# Nanobody substitutions against aspartate-semialdehyde dehydrogenase

This site on aspartate-semialdehyde dehydrogenase from Alphaproteobacteria mixes hydrophobic strand surfaces with charged side chains and exposed backbone. A binder has to cover the former while compensating polar groups for the water it displaces. All structures and binding effects described here come from computation, not experiment.

Target: MNIWNFDLRSLAAASILILSACSAEPSKDAGSADETTPEQNGAAPSTGSDAAVQSDAVLAVDGEGLRLFNPTSGSASPIPFGRPQADVLAPLERMRGPAGQGVNQDCGAGPVEYASWPDGLSLVFQDGRFAGWGLDGRAAGALTTASGIGPGSTRAALDAVYGDVRVTRTSLGNEFSAGSFSGVLDGPNATSLITDMWAGTSCVAR

Starting nanobody: QVQLVESGGGLVQVGGSLRLSCVVSGSGPGRSGVGWYRQAPGKRREMVADINLFGFINYAGSVKGRFTISRDNAKKTSYLQMNNVKPEDTGVYYCRLASGTTYWGQGTQVTVSS

Folding the sequences together gives this model.
């Protein structure tokens, strides 16, 4: 097809980012441009950073960590690998509820601590720092990259967003890499679905 | 086609132990997360334990500390070690392979008697 399809796809991608990012700017705290004033109408000074995680914030994954998008403010805040564990866990538990936590002694990268939620998000910590994330099939329809790629996305959708997708057969099945994150497809076809995704330290054994 | 076969169920006395196995066979999406579920008479099927692709484990509160999930990737087998069993552990135990398509085994009966 011609220019119309190209323009619509480009505009749709930009629109999605604009819609999620261009809402008002409440990533600053409970949402009014209040940076030093406490979340709850004049709270103590040491609490300023807590208000950066709004209850309406949207979590996304990417190859270098996590991101929080505030749909009201339109702002995006990175949570990169290497951040201290408590600085990642505390805001996420406020947003998502308590994580199940444990230790994986058999990780190929050495022992790790992990936190996981019933919706399929897992976080990996090593040496007290955020080291990786994983999404399993429970995250389908809920957790994605900023471009909307997640468990349940098709191979075709993955290829449309990432120009460097490589797929190989491994003991995991149809394993792919897409730049800085990796995953598994449930088959070899363009309609096949992503079942799992991860970045950073993953503990995936082959 | 992927097939899951549970085994190891049977009659066990209260306070006893039982080990369930789930063997995954066939051609399919490869290795994925594995979960154990159970269904007691007249109740909904409930999660008991799972281990995801990344090796991270979850337990239902009612079995935590008594049951242990494990897997042997080379044998494509998951295990559920049930210790200190209680009458409320009676039910049909199913293994589940969670990938793009959910696969279930046919189940194995566990009956806990006093």
């Amino acid at each position: 097809m011609n220019i119309w399809n190209f323009d619509l796809r480009s505009l749709a991608a930009a629109s999605i980012l604009i819609l999620s990012a261009c809402s008002a700017e409440p990533s600053k705290d409970a949402g009014s441009a209040d940076e030093t004033t406490p979340e709850q109408n004049g709270a103590a000074p040491s609490t300023g950073s807590d208000a950066a995680v709004q209850s309406d914030a949207v979590l996304a994954v990417d190859g270098e960590g996590l991101r929080l998008f505030n749909p009201t403010s339109g702002s995006a805040s990175p949570i990169p690998f290497g951040r201290p564990q408590a600085d990642v866990l505390a805001p996420l538990e406020r947003m998502r509820g308590p994580a199940g936590q444990g230790v994986n002694q058999d990780c190929g990268a050495g022992p790790v601590e992990y936190a996981s939620w019933p919706d399929g998000l897992s976080l990996v910590f090593q040496d007290g720092r955020f080291a990786g994330w994983g999404l399993d099939g429970r995250a389908a329809g809920a957790l994605t990259t900023a471009s909307g790629i997640g468990p349940g996305s098709t191979r075709a959708a993955l290829d449309a967003v990432y120009g460097d997708v490589r797929v190989t057969r491994t003991s995991l099945g149809n394993e792919f890499s897409a730049g800085s994150f990796s995953g598994v497809l449930d088959g070899p076809n363009a309609t096949s679905l992503i079942t799992d995704m991860w970045a950073g330290t993953s503990c995936v054994a082959r | 086609q992927v097939q899951l076969v549970e085994s190891g169920g049977g009659l066990v006395q209260v306070g006893g132990s039982l080990r369930l196995s789930c063997v995954v066979s066939g051609s399919g999406p490869g290795r994925s997360g594995v979960g154990w579920y159970r269904q007691a008479p007249g109740k909904r099927r409930e999660m008991v334990a799972d281990i995801n692709l990344f090796g991270f484990i979850n337990y239902a509160g009612s079995v935590k500390g008594r049951f242990t999930i494990s897997r042997d990737n080379a044998k494509k087998t998951s295990y559920l070690q049930m210790n200190n069993v209680k009458p409320e552990d009676t039910g049909v135990y199913y293994c589940r392979l969670a990938s793009g398509t959910t696969y279930w085994g046919q189940g194995t009966q566990v009956t806990v008697s006093s």

Numbering is sequential along each chain, not an antibody scheme. Initially, the binder's CDR2 loop supplies most contacts, including Phe54 against target Gly134, Leu135, Trp198 and Val204. Each step modifies the working design, the best so far, and is kept only if it improves on it.

## 1. Binder position 29

Phenylalanine goes in place of CDR1 Pro29, which grazes target Leu172, Gly173, Val184 and Asp186. Per the model, this probably lowers affinity. The ring finds no stable partner, the binder shifts, and its Arg31 loses a hydrogen bond to target Ala205. The loop may accommodate an aromatic ring poorly.

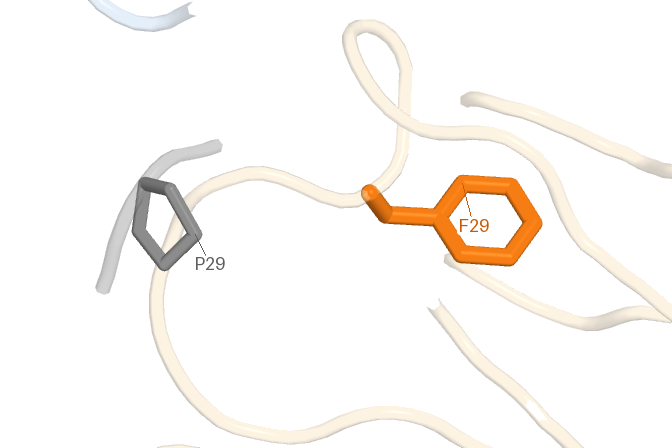
Phenylalanine (orange) in place of Pro29 (gray), with the old binder overlaid on the new pose and no target residue (otherwise blue) near enough to draw. Throughout, dashed lines are the polar contacts of just the one model drawn; only those that persist from model to model count as bonds in the text.

## 2. Binder positions 28, 50 and 56

Asparagine goes in place of both Gly28 and Phe56, and proline in place of Asp50. Gly28 brushes target Arg169, Asp50 forms a salt bridge with target Arg138, and Phe56 covers target Tyr114, Ser122 and Val124. The predicted effect on binding is negative. In a different pose, Asn28 skims target Arg206 and Asn56 meets target Tyr114, Ser116 and Ser122. Losing the salt bridge, the aromatic cover or both could be responsible.

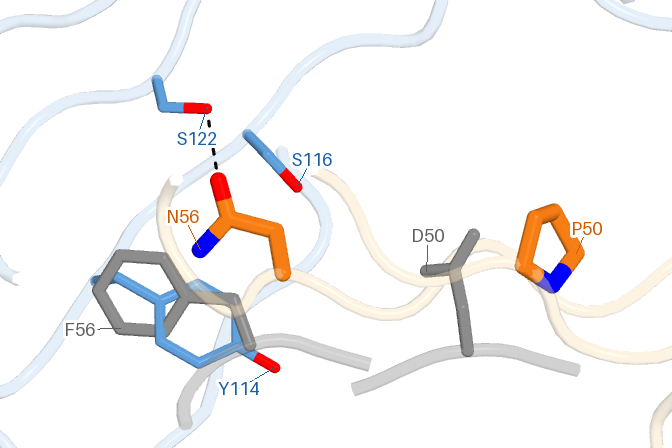
Asn56 and Pro50 replacing phenylalanine and aspartate near target Tyr114, Ser116 and Ser122, with the old binder overlaid.

## 3. Binder positions 29, 32 and 33

This step puts leucine in place of both Pro29 and Gly33, and alanine in place of Ser32. Of these, only the proline touches the target, and lightly. The variant is predicted to be about on par with the working design. Leu29 makes no lasting contact, Ala32 grazes target Asp196, and Leu33 rests on target Arg138. Binder Arg31 loses its bond to target Ala205, so gains and losses may cancel.

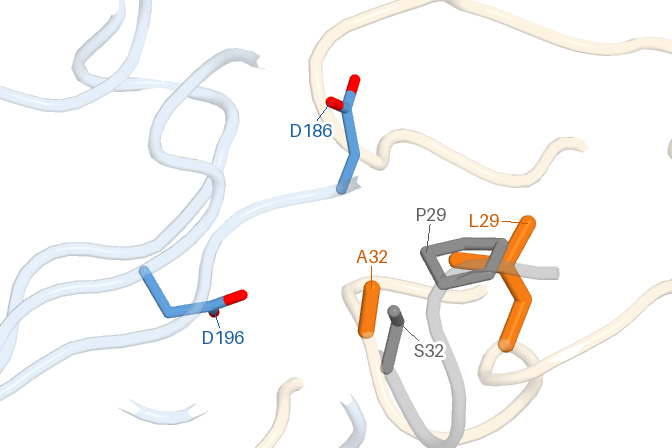
Leu29 and Ala32 replacing proline and serine, with target Asp186 and Asp196.

## 4. Binder position 31

Lysine goes in place of Arg31, which hydrogen-bonds to the backbone of target Ser171 and Ala205. Per the model, affinity probably does not change. Lysine keeps the backbone bond to Ser171 and trades the Ala205 bond for packing against target Leu172. Another long, cationic side chain apparently serves, though arginine stays.

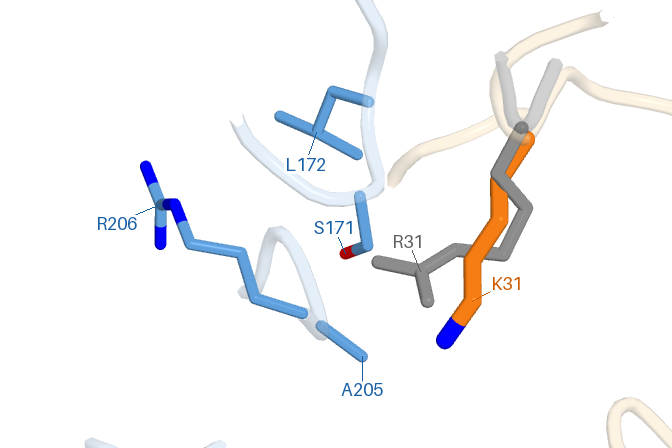
Lysine in place of Arg31, with target Ser171, Leu172, Ala205 and Arg206.

## 5. Binder positions 29, 30 and 31

Phenylalanine, serine and threonine go in place of Pro29, Gly30 and Arg31, which all touch the target's Ser171–Gly173 loop. The computed effect on binding is negative. The pose shifts, and only Thr31 of the three holds contact, with target Ser171 and Leu172. Phe29 is unfavorable alone and may contribute here too.

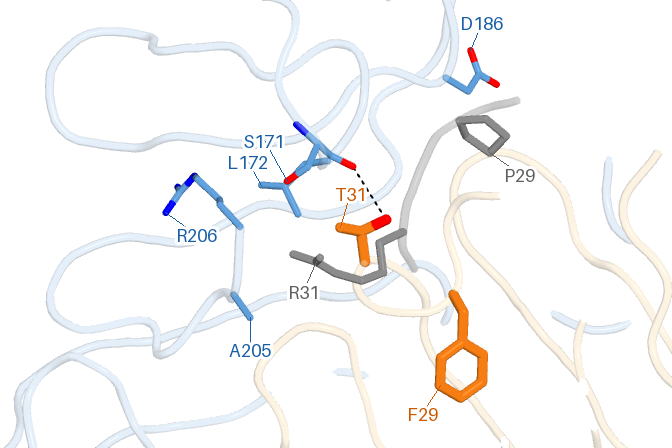
Thr31 and Phe29 replacing arginine and proline, with target Ser171, Leu172, Asp186 and Ala205.

## 6. Binder position 58

Threonine goes in place of CDR2 Asn58, which lightly contacts target Ser116 and Arg138. Modelled binding is likely level with the working design. Thr58 lies against target Pro118, and a shift brings binder Trp104 onto target Trp4. These added contacts bring no evident benefit.

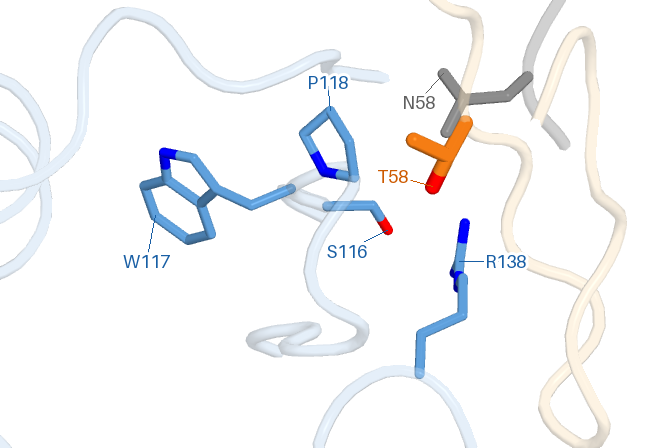
Threonine in place of Asn58, with target Ser116, Trp117, Pro118 and Arg138.

## 7. Binder position 55

Lysine goes in place of CDR2 Gly55, which skims target Asn104. The model suggests that affinity is unaltered. Lysine only grazes target Asn104 and Tyr114, while binder Phe54 exchanges target Leu135 for Cys203. The position probably lies at a tolerant edge.

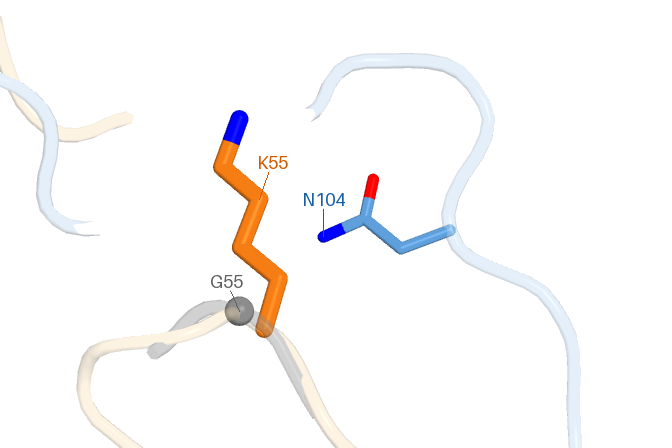
Lysine in place of Gly55, beside target Asn104.

## 8. Binder position 32

Arginine goes in place of CDR1 Ser32, which has no stable target contact. The predicted effect on binding is positive, and Arg32 joins the working design. It forms a salt bridge with target Asp196, lies against Val184, and hydrogen-bonds to Thr195 and the backbone of Leu172 and Leu185. Arginine's length probably delivers charge and hydrogen-bond donors to acceptors that serine cannot reach.

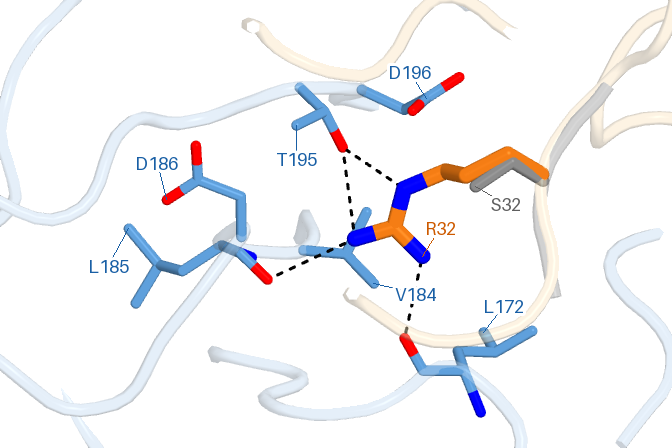
Arginine in place of Ser32, with target Leu172, Val184, Leu185, Thr195 and Asp196.

## 9. Binder positions 33, 99 and 100

Leucine goes in place of Gly33, with threonine and alanine in place of CDR3 Ser99 and Gly100. Gly33 has no steady partner, Ser99 rests on target Thr195, and Gly100 brushes target Asp186 and Thr195. The variant is predicted to bind more tightly, and all three substitutions are kept.

Leu33 covers target Asp136 and Arg138, Thr99 stays on target Thr195, and Ala100 meets target Leu193. The pose shifts, and binder Arg31 loses its bond to target Ser171. Added nonpolar packing plausibly outweighs this, though no single substitution can be credited.

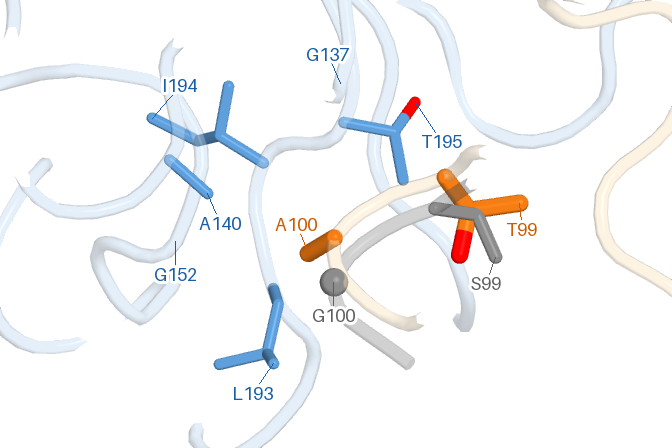
Ala100 and Thr99 replacing glycine and serine near target Gly137, Leu193 and Thr195, with the old binder overlaid.

## 10. Binder positions 96, 98 and 99

Asparagine, leucine and serine go in place of Arg96, Ala98 and Thr99. Arg96 grazes target Arg138, Ala98 grazes target Gly137, and Thr99 sits on target Thr195. Per the model, the combination probably lowers affinity. Leu98 reaches target Arg138, but the binder shifts, Asn96 and Ser99 lack stable contacts, and Ala100 no longer rests on target Leu193. Leucine may be too long, although its effect is not isolated.

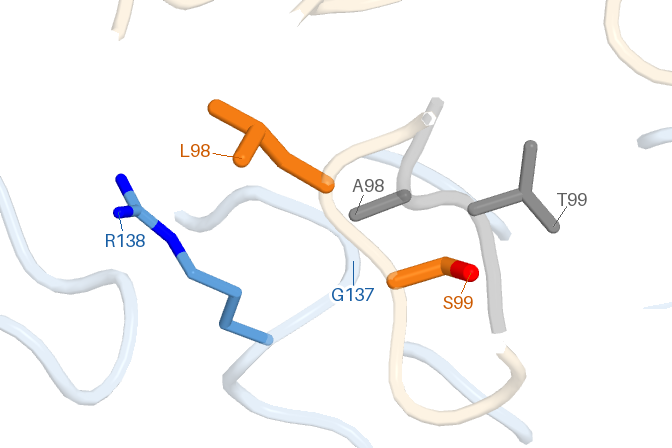
Ser99 and Leu98 replacing threonine and alanine near target Gly137 and Arg138, with the old binder overlaid.

## 11. Binder positions 32, 33 and 57

Alanine, aspartate and threonine go in place of Arg32, Leu33 and Ile57. These respectively engage the target's Asp196 region, its Asp136 and Arg138, and its Tyr114. The computed effect on binding is strongly negative. Ala32 and Asp33 disengage, although Thr57 adds a hydrogen bond to target Tyr114 and binder Arg31 pairs with target Asp196. Losing the Arg32 network probably matters, and target Asp136 may repel the new aspartate.

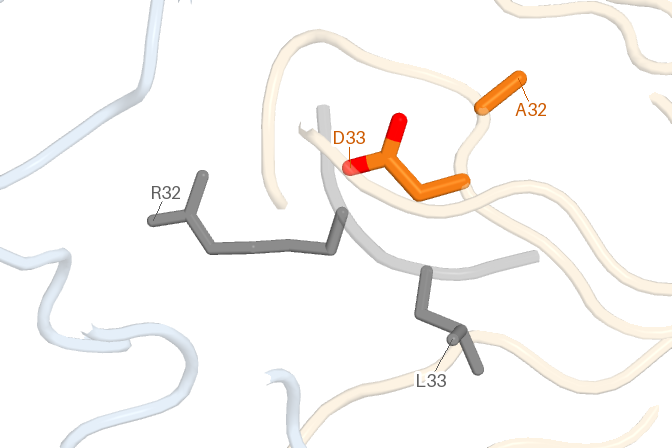
Ala32 and Asp33 replacing arginine and leucine, with the old binder overlaid and no target residue close enough to draw.

## 12. Binder position 53

Asparagine goes in place of CDR2 Leu53, which nestles among target Leu172, Asp196, Trp198 and Val204. Predicted binding is far looser than for the working design. Asn53 makes only glancing contacts, the pose shifts, and binder Pro29, Arg31 and Arg32 all lose interactions. Since the two side chains are similar in size, polarity on this largely hydrophobic patch is the likely problem.

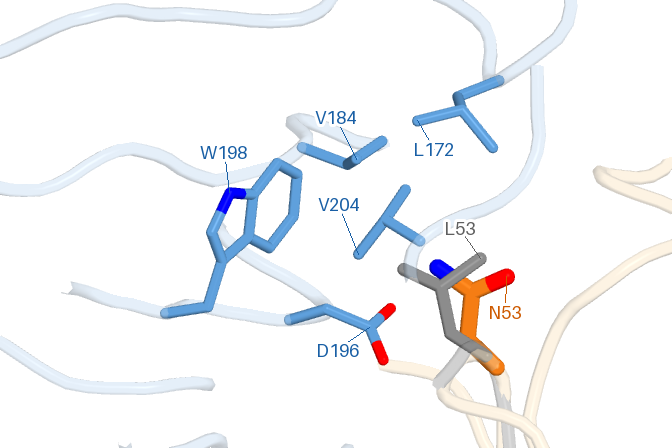
Asparagine in place of Leu53, with target Leu172, Asp196, Trp198 and Val204.

## 13. Binder position 31

Valine goes in place of Arg31, which now lies along target Leu172 and bonds to the Ala205 backbone. Per the model, affinity probably falls sharply. The binder shifts, and Val31 holds no contact. Given the earlier tolerance of lysine, the position appears to need length, positive charge or both.

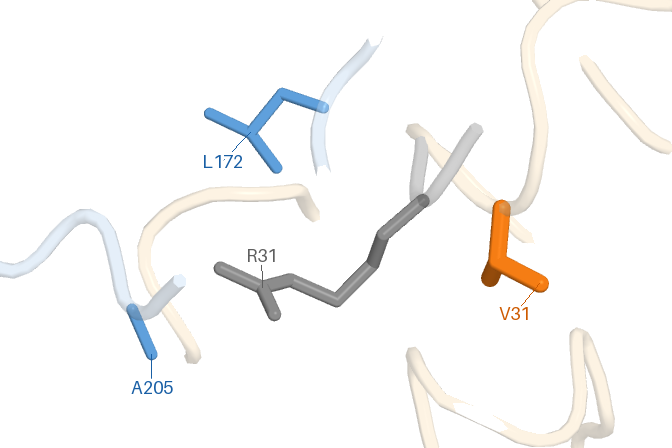
Valine in place of Arg31, with target Leu172 and Ala205.

## 14. Binder position 99

Glutamine goes in place of Thr99, which rests against target Thr195. The modelled effect on binding is strongly negative. Gln99 merely brushes that residue, binder Pro29 loses its packing with target Asp186, and binder Arg32 loses its bond to target Leu185. The longer side chain may push the binder out of register.

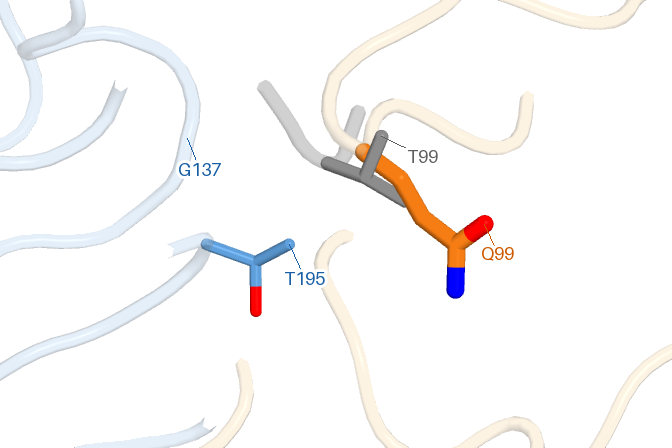
Glutamine in place of Thr99, with target Gly137 and Thr195.

## 15. Binder position 98

Valine goes in place of Ala98, which just reaches target Gly137. The variant is predicted to bind more tightly and becomes the working design. Val98 fits against target Gly137 and Arg138. As the pose adjusts, binder Asn52 releases target Asp136 and binder Leu53 loses its packing with target Val204. A compact branched side chain probably fills space that alanine leaves open beside this helix.

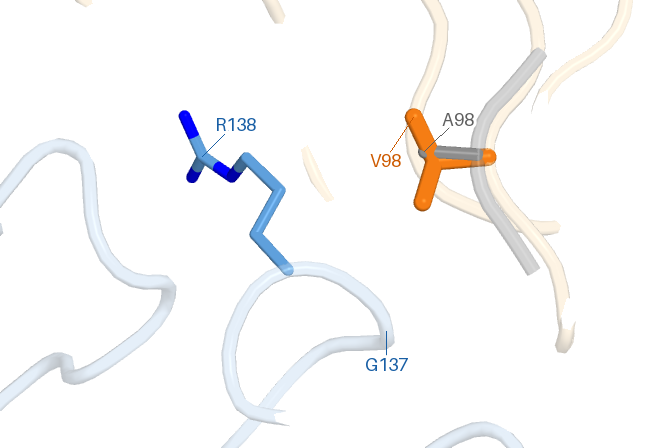
Valine in place of Ala98, with target Gly137 and Arg138.

## What the target wants from a binder

The best design carries Arg32, Leu33, Val98, Thr99 and Ala100. It is predicted to bind far better than the starting nanobody, with a confidently modelled interface.

Final nanobody: QVQLVESGGGLVQVGGSLRLSCVVSGSGPGRRLVGWYRQAPGKRREMVADINLFGFINYAGSVKGRFTISRDNAKKTSYLQMNNVKPEDTGVYYCRLVTATTYWGQGTQVTVSS

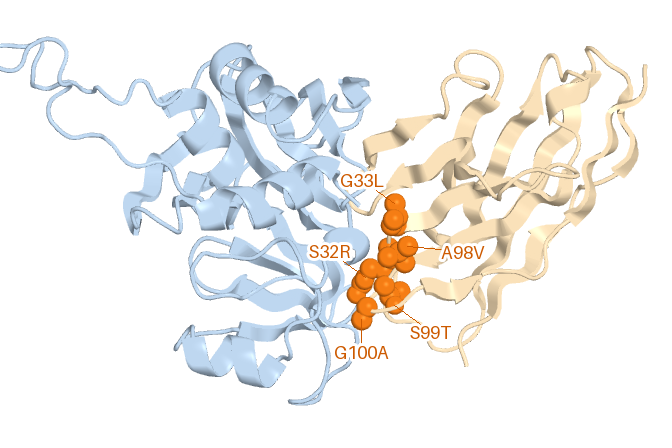
The final complex, with the target pale blue, the binder pale orange and the substituted side chains as orange spheres.

The predictions favor a hydrophobic CDR2 core, with Leu53 and Phe54 on target Trp198 and Phe56 on target Tyr114 and Val124, flanked by the salt bridge from Asp50 to target Arg138. Of these, only Leu53 is tested alone. In CDR1 they favor arginine at 32, reaching target Asp196 and nearby backbone, and a long cationic residue at 31. In CDR3 they favor compact side chains: valine at 98, plus Thr99 and Ala100, whose gain comes jointly with Leu33.

The predictions disfavor a polar residue at 53, a short hydrophobic one at 31, glutamine at 99 and phenylalanine at 29. Binder positions 55 and 58 tolerate the substitutions tried, without predicted gain.